# Fitting a minibinder to a FabZ family dehydratase

A glutamate sits on a helix in the middle of this site, a charged side chain in largely nonpolar surroundings. To one side runs an exposed strand edge, and to the other lie phenylalanines and a proline-containing loop. The target is a 3-hydroxyacyl-ACP dehydratase FabZ family protein from Paenibacillus chitinolyticus.

Target sequence: MKTGSSVQSTDSRERSLDRLLELLPHQEPLRLISAVTDYEAGKLLQASYSPSRFQDFCKEPLIPPSLLIEGLAQAAVLFVQMETRPLREGEFPLLGGLKAHVAVPVSWEETLHYTVRAVRILSTQAVVEGEVKLSGGTEAIRAVITVAVAGSLPGTA

Starting binder, 64 residues: MSKYIEIDFNSGIEAKGKAAEKFIEEYLKIADEVKKKKGNEEIVKIYLNLLPPPIEEYLKKKRR

In silico complex, binder last:
């Protein structure tokens, strides 16, 4: 049993990667990020996902590119919130545009590694370059994604 | 083997080519499968909002 004199305040400003995942508004099974693995302010965010966790909801023998790009978009949404601010109540992310190259088919047994990098980040819109890599280093997808926010407070369009 | 997907949402959904159309179809099919298994439309709401107002118009055109 601890005494009060040995317990110091919780003044740690440490930010855990678990808290970053709280910024995603998505619900299981459509939370397509298992962990944030790196974050460099102003530069990039990296994340990972084990897609077999979603396999019960998809009968395809290979992962649809739509699911891969959705996971990459979720990483982008996390990154933009870290670079600007968290989504407010009633706000939701929108996809403004997508240019993607799908290089190889991806099996459900892979672990996916997302990287998203800043191209241009504004208060209500961002352009992000992203990639999905497999554990062996093969790049399965490279994309440029435009994301925006709808339903915000003052200045809402 | 490889495919390029390009979609512009700024003035409606413009899926450029069959790969982009297939992307949208896959995206919607995933939502349908999740709704079916979970019996709850709320679970897919944020997922579908990634492609919001233009996707609703797109769905109306594809409803056949």
């Amino acid at each position: 049993m601890k005494t009060g004199s040995s317990v110091q305040s919780t003044d740690s400003r440490e930010r855990s990667l678990d808290r970053l995942l709280e910024l995603l508004p998505h619900q299981e099974p459509l939370r397509l990020i298992s962990a944030v693995t790196d974050y460099e302010a102003g530069k990039l965010l990296q994340a990972s996902y084990s897609p077999s966790r979603f396999q019960d909801f998809c009968k395809e023998p290979l992962i649809p590119p739509s699911l891969l790009i959705e996971g990459l978009a979720q990483a982008a949404v996390l990154f933009v919130q870290m670079e600007t601010r968290p989504l407010r109540e009633g706000e939701f992310p929108l996809l403004g545009g997508l240019k993607a190259h799908v290089a190889v088919p991806v099996s459900w047994e892979e672990t996916l590694h997302y990287t998203v990098r800043a191209v241009r980040i504004l208060s209500t819109q961002a352009v992000v370059e992203g990639e999905v890599k497999l554990s062996g280093g093969t790049e399965a997808i490279r994309a440029v994604i435009t994301v925006a926010v709808a339903g915000s407070l003052p200045g809402t369009a | 083997m490889s495919k390029y997907i390009e979609i512009d949402f700024n003035s409606g959904i413009e899926a450029k080519g069959k790969a982009a159309e297939k992307f949208i179809e896959e995206y919607l099919k995933i939502a349908d499968e999740v709704k079916k298994k979970k019996g709850n439309e709320e679970i897919v709401k944020i997922y579908l909002n990634l492609l919001p107002p233009p996707i609703e118009e797109y769905l109306k055109k594809k409803r056949r």

All structures here, and all verdicts on whether a swap helps or hurts binding, come from computation rather than measurement.

The binder's first strand pairs with the target's edge from Gly96 to Val102. Its first helix crosses target Ser66, the central Glu70, Phe54 and Phe57, while its second reaches from target Pro25 to Leu95. Every swap is in the binder, and each mutant is compared with the parent sequence, the best design up to that point.

## Glu42 to Lys and Ile43 to Ala

Both residues lie in the second helix, where Glu42 grazes target Gln27 and Ile43 skims Gln27 through Leu30. The mutant is predicted to bind better and becomes the parent sequence. Both new side chains rest on Gln27, and binder Asn40 gains hydrogen bonds to target Gln27 and the Glu28 backbone. The smaller alanine may let the helix settle closer, though neither swap is tested alone.

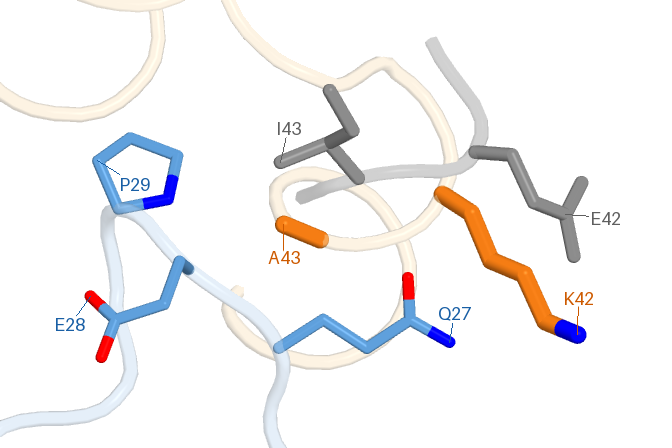
Ile43 to Ala and Glu42 to Lys beside target Gln27, Glu28 and Pro29, with old side chains gray, new ones orange and target residues blue. Each close-up shows one of several predicted models, with close polar atoms joined by dashes; the text counts only contacts that most of the models share.

## Lys42 to Glu and Asn49 to Asp

Lys42 leans on target Gln27, and Asn49, farther along the helix, on Phe92. With both made acidic, predicted affinity holds steady and the parent sequence stays. Glu42 still meets Gln27, while Asp49 only brushes Phe92. The charge at position 42 appears to matter little.

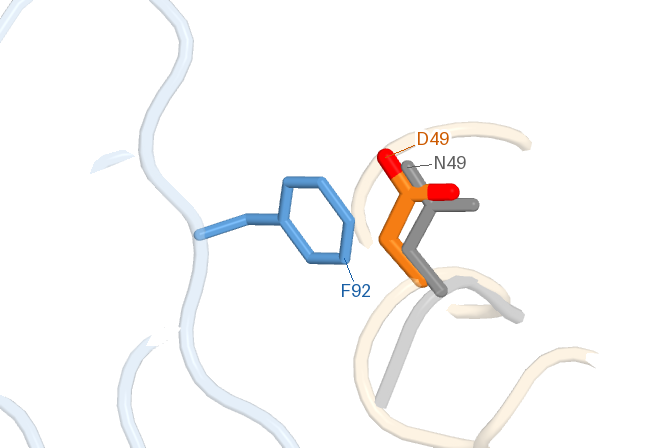
Asn49 to Asp beside target Phe92.

## Lys42 to Gln

This swap removes the charge from the side chain lying against target Gln27. Predicted binding is essentially unchanged, and the lysine is retained. Glutamine makes the same contact, suggesting that several long polar side chains can serve.

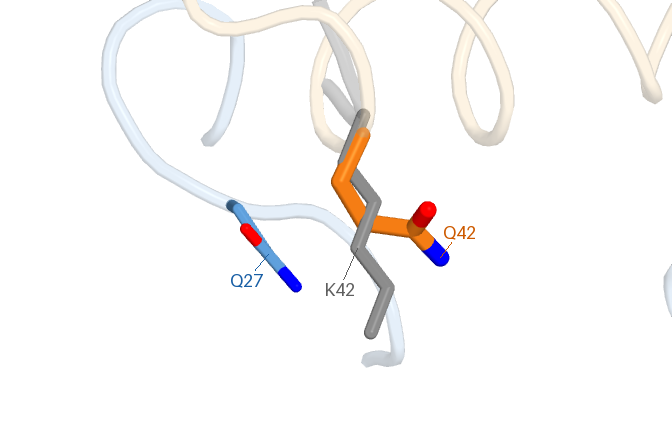
Lys42 to Gln next to target Gln27.

## Phe23 to Met and Glu26 to Pro

In the first helix, Phe23 covers target Ser66, Ile69 and Leu98, while Glu26 touches Pro64 and hydrogen-bonds to the side chain and backbone of Ser66. Predicted affinity falls sharply, and the mutant is discarded. Met23 misses Leu98, and Pro26 loses the bonds to Ser66. Proline, lacking an amide hydrogen, may also distort the helix.

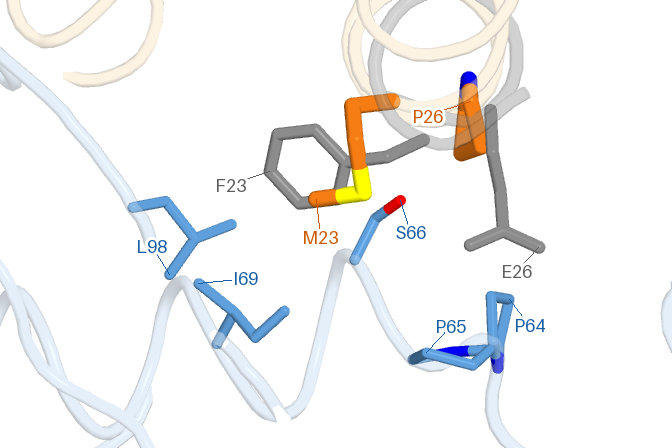
Phe23 to Met and Glu26 to Pro near target Pro64, Ser66, Ile69 and Leu98.

## Asp8 to Gln and Lys42 to Gln

Asp8, at the end of the strand, scarcely reaches target Gly96; Lys42 rests on Gln27. The mutant is predicted to bind about as well, so neither swap is kept. Gln42 preserves its contact, and Gln8 remains peripheral, which probably explains the indifference.

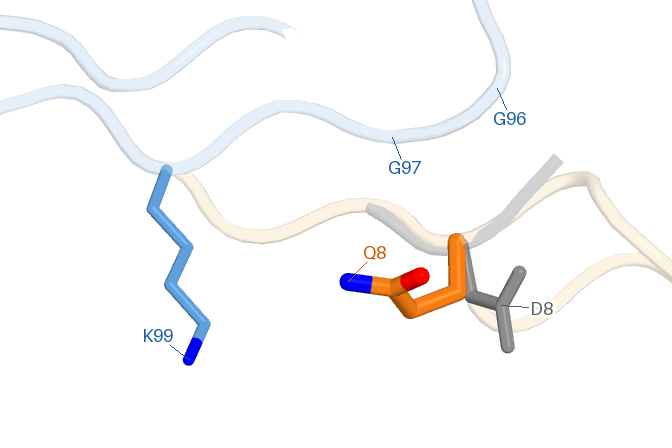
Asp8 to Gln near target Gly96, Gly97 and Lys99.

## Gly39 to Trp

Gly39, in the loop between the helices, makes only glancing contact with target Phe57. Tryptophan leaves predicted affinity much as it was and is not adopted. Its ring does lie against target Pro29 and Phe57, but the added packing may be offset by losing a flexible glycine.

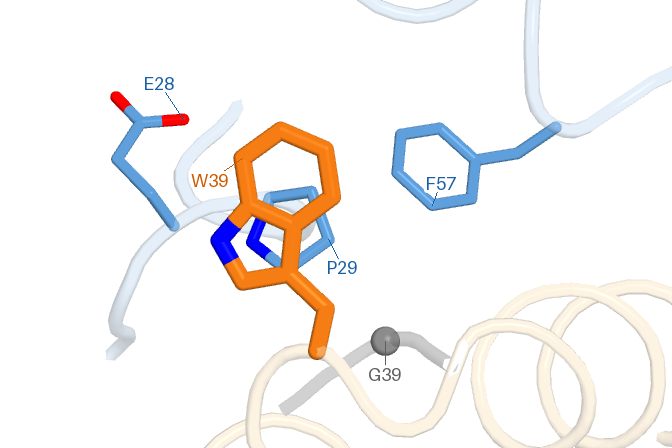
Gly39 to Trp beside target Pro29 and Phe57.

## Tyr4 to Met and Phe9 to Leu

Tyr4 lies against target His101. Phe9, just beyond the strand, covers Leu95 through Gly97 and forms a backbone hydrogen bond with Gly96. Predicted binding is preserved, and the parent sequence stands. Met4 still meets His101, and Leu9 reaches Leu95 and Gly96, although the backbone bond disappears. Nonpolar bulk seems sufficient without the rings.

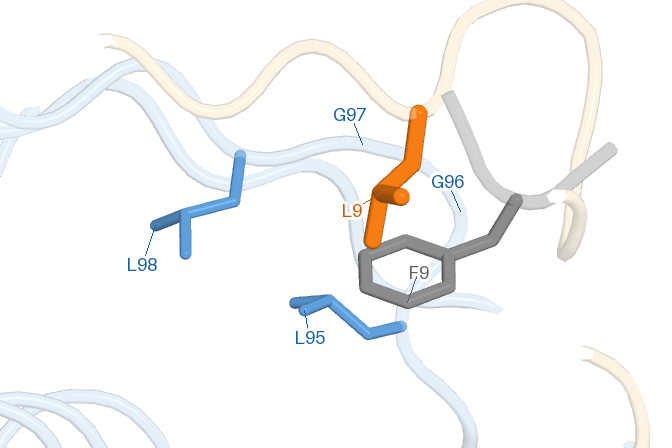
Phe9 to Leu along target Leu95 to Leu98.

## Lys37 to His

Lys37, in the loop after the first helix, rests on target Asp56 and Phe57. The swap is predicted to improve binding and is carried forward. His37 touches only Phe57, and binder Asn40 trades its hydrogen bonds for contact with target Pro29. A mostly neutral ring may suit the phenylalanine better, and may ease repulsion from nearby target Lys59.

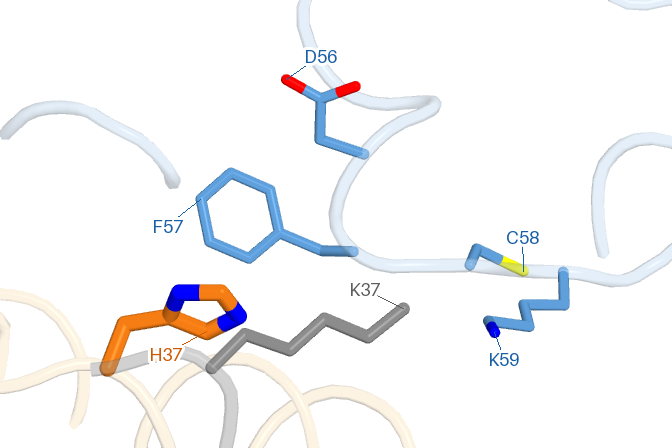
Lys37 to His near target Asp56, Phe57 and Lys59.

## Ile7 to Asp

Ile7 pairs with target Leu98 through a backbone hydrogen bond. The mutant is predicted to bind worse and is dropped. Asp7 loses that bond and merely grazes target Lys99. Aspartate favors strands much less than isoleucine does, and its charge is probably unwelcome beside a leucine.

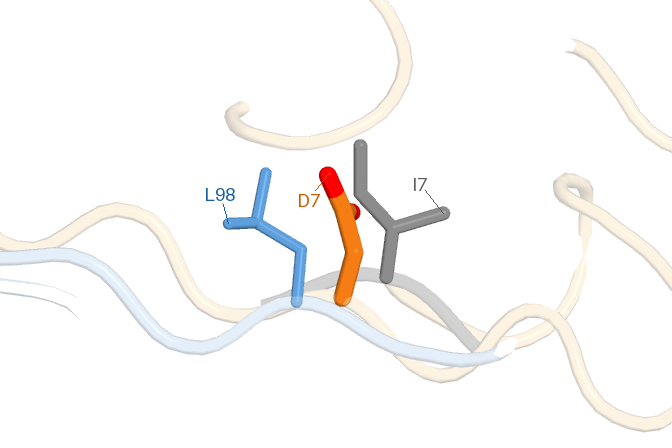
Ile7 to Asp beside target Leu98.

## Lys42 to Tyr and Tyr47 to Arg

Lys42 contacts target Gln27, while Tyr47 spans Leu30 and Glu70. Predicted affinity falls steeply, and the parent sequence remains. Tyr42 keeps its contact, but Arg47 leaves Leu30 and hardly reaches Glu70. Binder Lys29 also loses its salt bridge to target Glu60. Given the tolerance seen at position 42, the missing Tyr47 ring is the likelier cause.

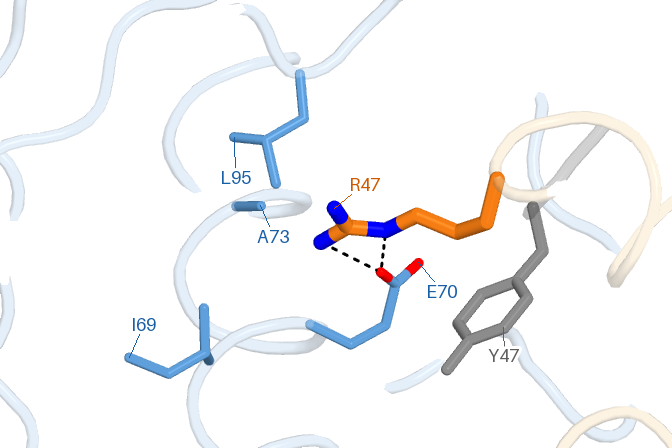
Tyr47 to Arg near target Ile69, Glu70, Ala73 and Leu95, with the old binder overlaid on the new pose.

## Ser2 to Glu and Lys42 to Pro

Ser2, just before the strand, hydrogen-bonds to target His101, and Lys42 lies on Gln27. Together the swaps are predicted to impair binding and are set aside. Glu2 finds no lasting partner, and Pro42 largely withdraws from Gln27. Either loss could contribute, as could proline's restricted backbone.

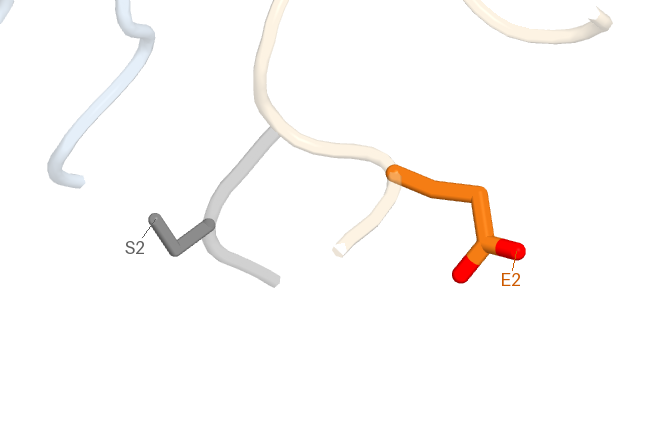
Ser2 to Glu, with the old binder overlaid on the new pose and no target residue close enough to draw.

## Ser2 to Asp and Pro52 to Arg

Ser2 bonds to target His101, whereas Pro52, in the second helix, only skims Leu95. Predicted affinity rises, and this mutant becomes the parent sequence. Asp2 gives up the hydrogen bond, but Arg52 lies against target Phe92, and binder Leu51 and Pro53 now reach target Leu95 and Leu94. That broader packing plausibly explains the gain, although the swaps are not separated.

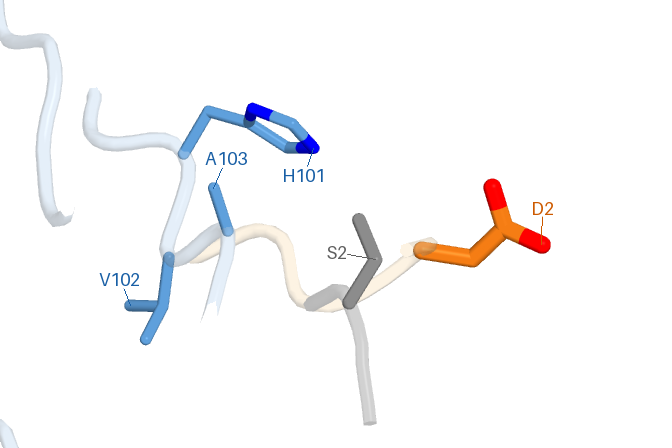
Ser2 to Asp near target His101, Val102 and Ala103.

## Ile7 to Asp in the new parent sequence

Ile7 now touches target Leu98 as well as pairing with its backbone. The mutant is predicted to bind far worse and is rejected. Asp7 makes no stable contact, the binder shifts, and its Lys3 and Ile5 lose their backbone bonds to target Val102 and Ala100. One unsuitable residue apparently unzips the strand.

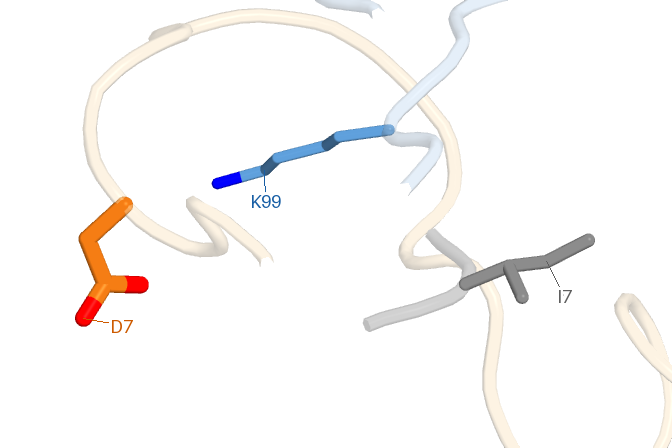
Ile7 to Asp near target Lys99, with the old binder superimposed on the new pose.

## Tyr4 to Glu

In this parent sequence, Tyr4 lies along target Lys99 and hydrogen-bonds to it. Predicted affinity falls, so tyrosine stays. Glu4 turns to target His101, making both contact and a hydrogen bond. Since methionine was tolerated in an earlier double mutant, this position may value nonpolar surface more than a polar partner.

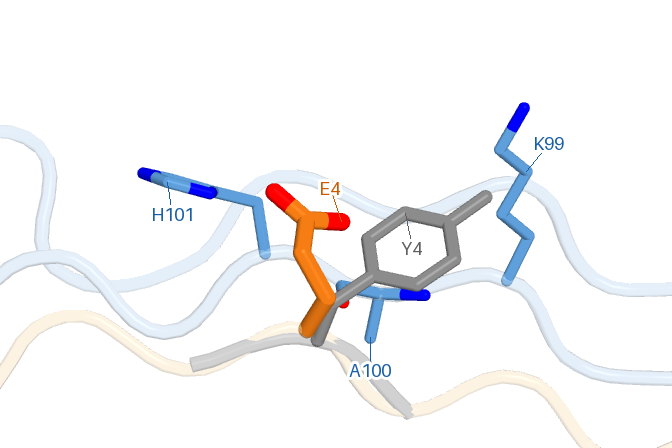
Tyr4 to Glu beside target Lys99, Ala100 and His101.

## Val34 to Thr and Leu51 to Asp

Val34, in the first helix, nestles among target Pro29, Leu30, Phe54 and Phe57; Leu51 covers Leu95. The pair is predicted to impair binding severely and is not kept. Thr34 loses both phenylalanines, Asp51 disengages, and binder Leu50 loses its backbone bond to target Leu95. Both swaps put polar groups against nonpolar surface, so both may be costly.

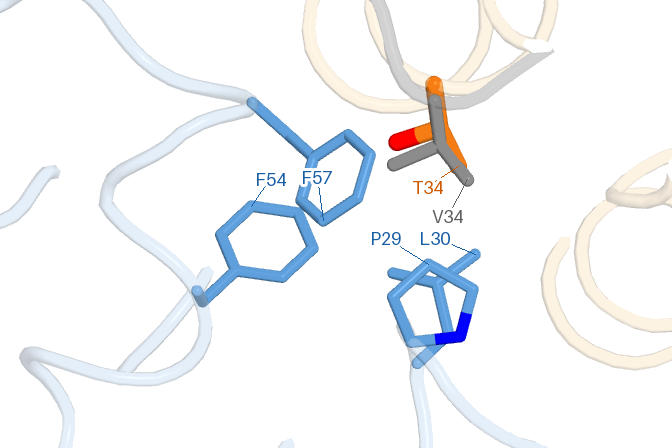
Val34 to Thr among target Pro29, Leu30, Phe54 and Phe57.

## Ile30 to Val and Tyr47 to Lys

Ile30, in the first helix, sits against target Phe54 and Leu67, and Tyr47 against Leu30 and Glu70. This mutant is predicted to bind much worse and is abandoned. Both new residues keep those partners, and Lys47 even forms a salt bridge with Glu70, but binder Tyr27 loses its hydrogen bond to that glutamate. The ion pair probably cannot repay the cost of burying charge and removing nonpolar bulk.

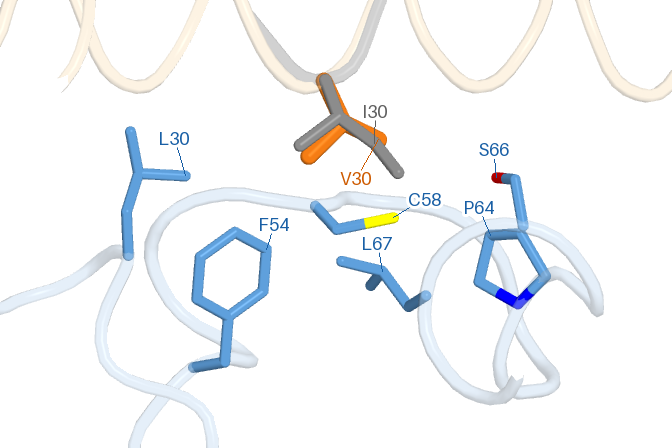
Ile30 to Val near target Phe54, Pro64 and Leu67.

## Phe9 to Leu and Asn40 to His

Phe9 touches target Leu95 and Gly96, bonding to the Gly96 backbone, and the loop residue Asn40 rests on Pro29. Predicted affinity is about the same, leaving the parent sequence in place. Leu9 loses Leu95 but keeps the bond, and His40 stays on Pro29. Both positions seem accommodating.

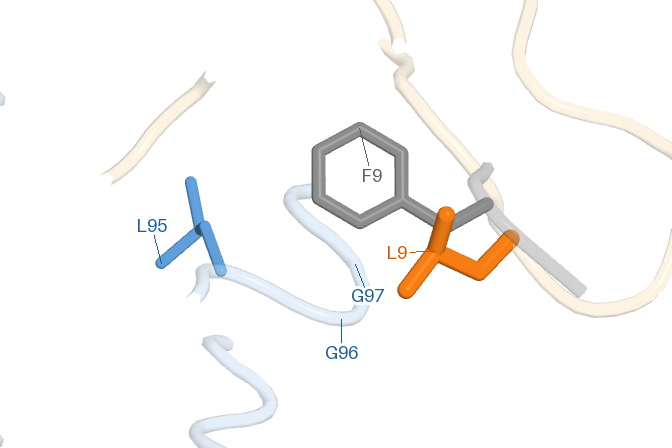
Phe9 to Leu beside target Leu95, Gly96 and Gly97.

## Asp2 to Ser and Ile46 to Arg

Asp2 is barely in reach of target His101, while Ile46, in the second helix, covers Pro25, His26 and Gln27. The swaps are predicted to impair binding and are not retained. Ser2 makes no persistent contact, and Arg46 exchanges the packing for a hydrogen bond to the Pro25 backbone. That looks a poor trade, though the loss of Asp2 may contribute.

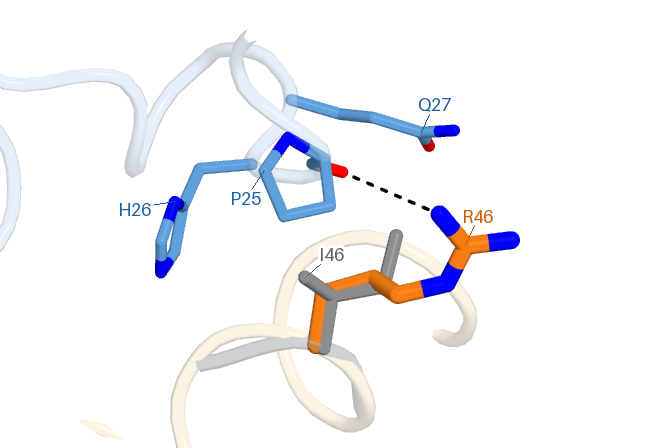
Ile46 to Arg beside target Pro25, His26 and Gln27.

## Tyr4 to Glu and Ile7 to Phe

Tyr4 engages target Lys99, and Ile7 holds Leu98 through both side chain and backbone. Predicted affinity falls, and the parent sequence is kept. Glu4 moves to His101. Phe7 still touches Leu98, but the backbone bonds to target Leu98 and Gly96 are gone. The ring may crowd the strand, although Glu4 alone is already unfavorable.

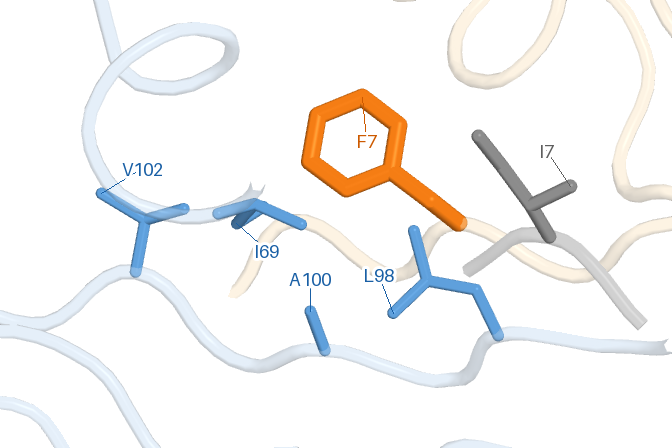
Ile7 to Phe near target Ile69, Leu98, Ala100 and Val102, with the old binder overlaid on the new pose.

## What the target wants from a binder

The best design carries Ser2 to Asp, Lys37 to His, Glu42 to Lys, Ile43 to Ala and Pro52 to Arg. It is predicted to bind far better than the starting binder, with a confidently modelled interface.

Final sequence: MDKYIEIDFNSGIEAKGKAAEKFIEEYLKIADEVKKHKGNEKAVKIYLNLLRPPIEEYLKKKRR

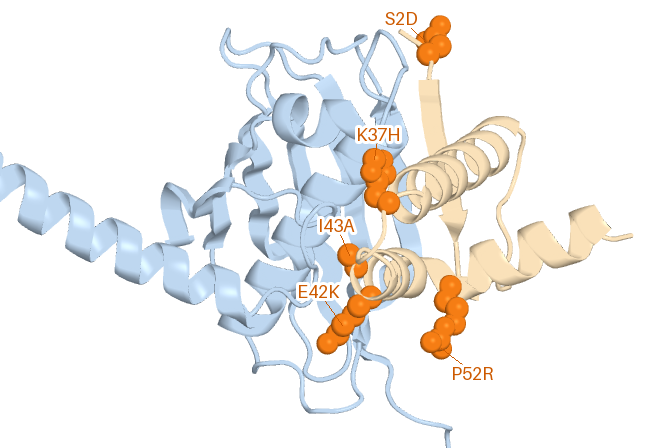
The final complex, with the target pale blue, the binder pale orange and side chains that differ from the start as orange spheres.

The predictions favor a binder whose backbone, at positions 3, 5, 7, 9 and 50, pairs with the target strand from Leu95 to Val102. Position 7 is best served by a branched nonpolar residue such as isoleucine, while positions 4 and 9 accept aromatic or sizeable aliphatic side chains.

On the helices, they favor nonpolar bulk at binder positions 23, 30, 34, 46 and 51, a hydrogen-bond acceptor at 26 for target Ser66, and tyrosines at 27 and 47 around target Glu70, although this evidence comes from paired swaps. At the margins, they favor histidine at 37 against target Phe57 and, less certainly, a small residue at 43 and arginine at 52 against target Phe92. Position 42 accepts lysine, glutamine or glutamate.

The predictions argue against acidic residues at 4 and 7, proline at 26 or 42, and replacing nonpolar packing with charge, even where the charge finds a partner.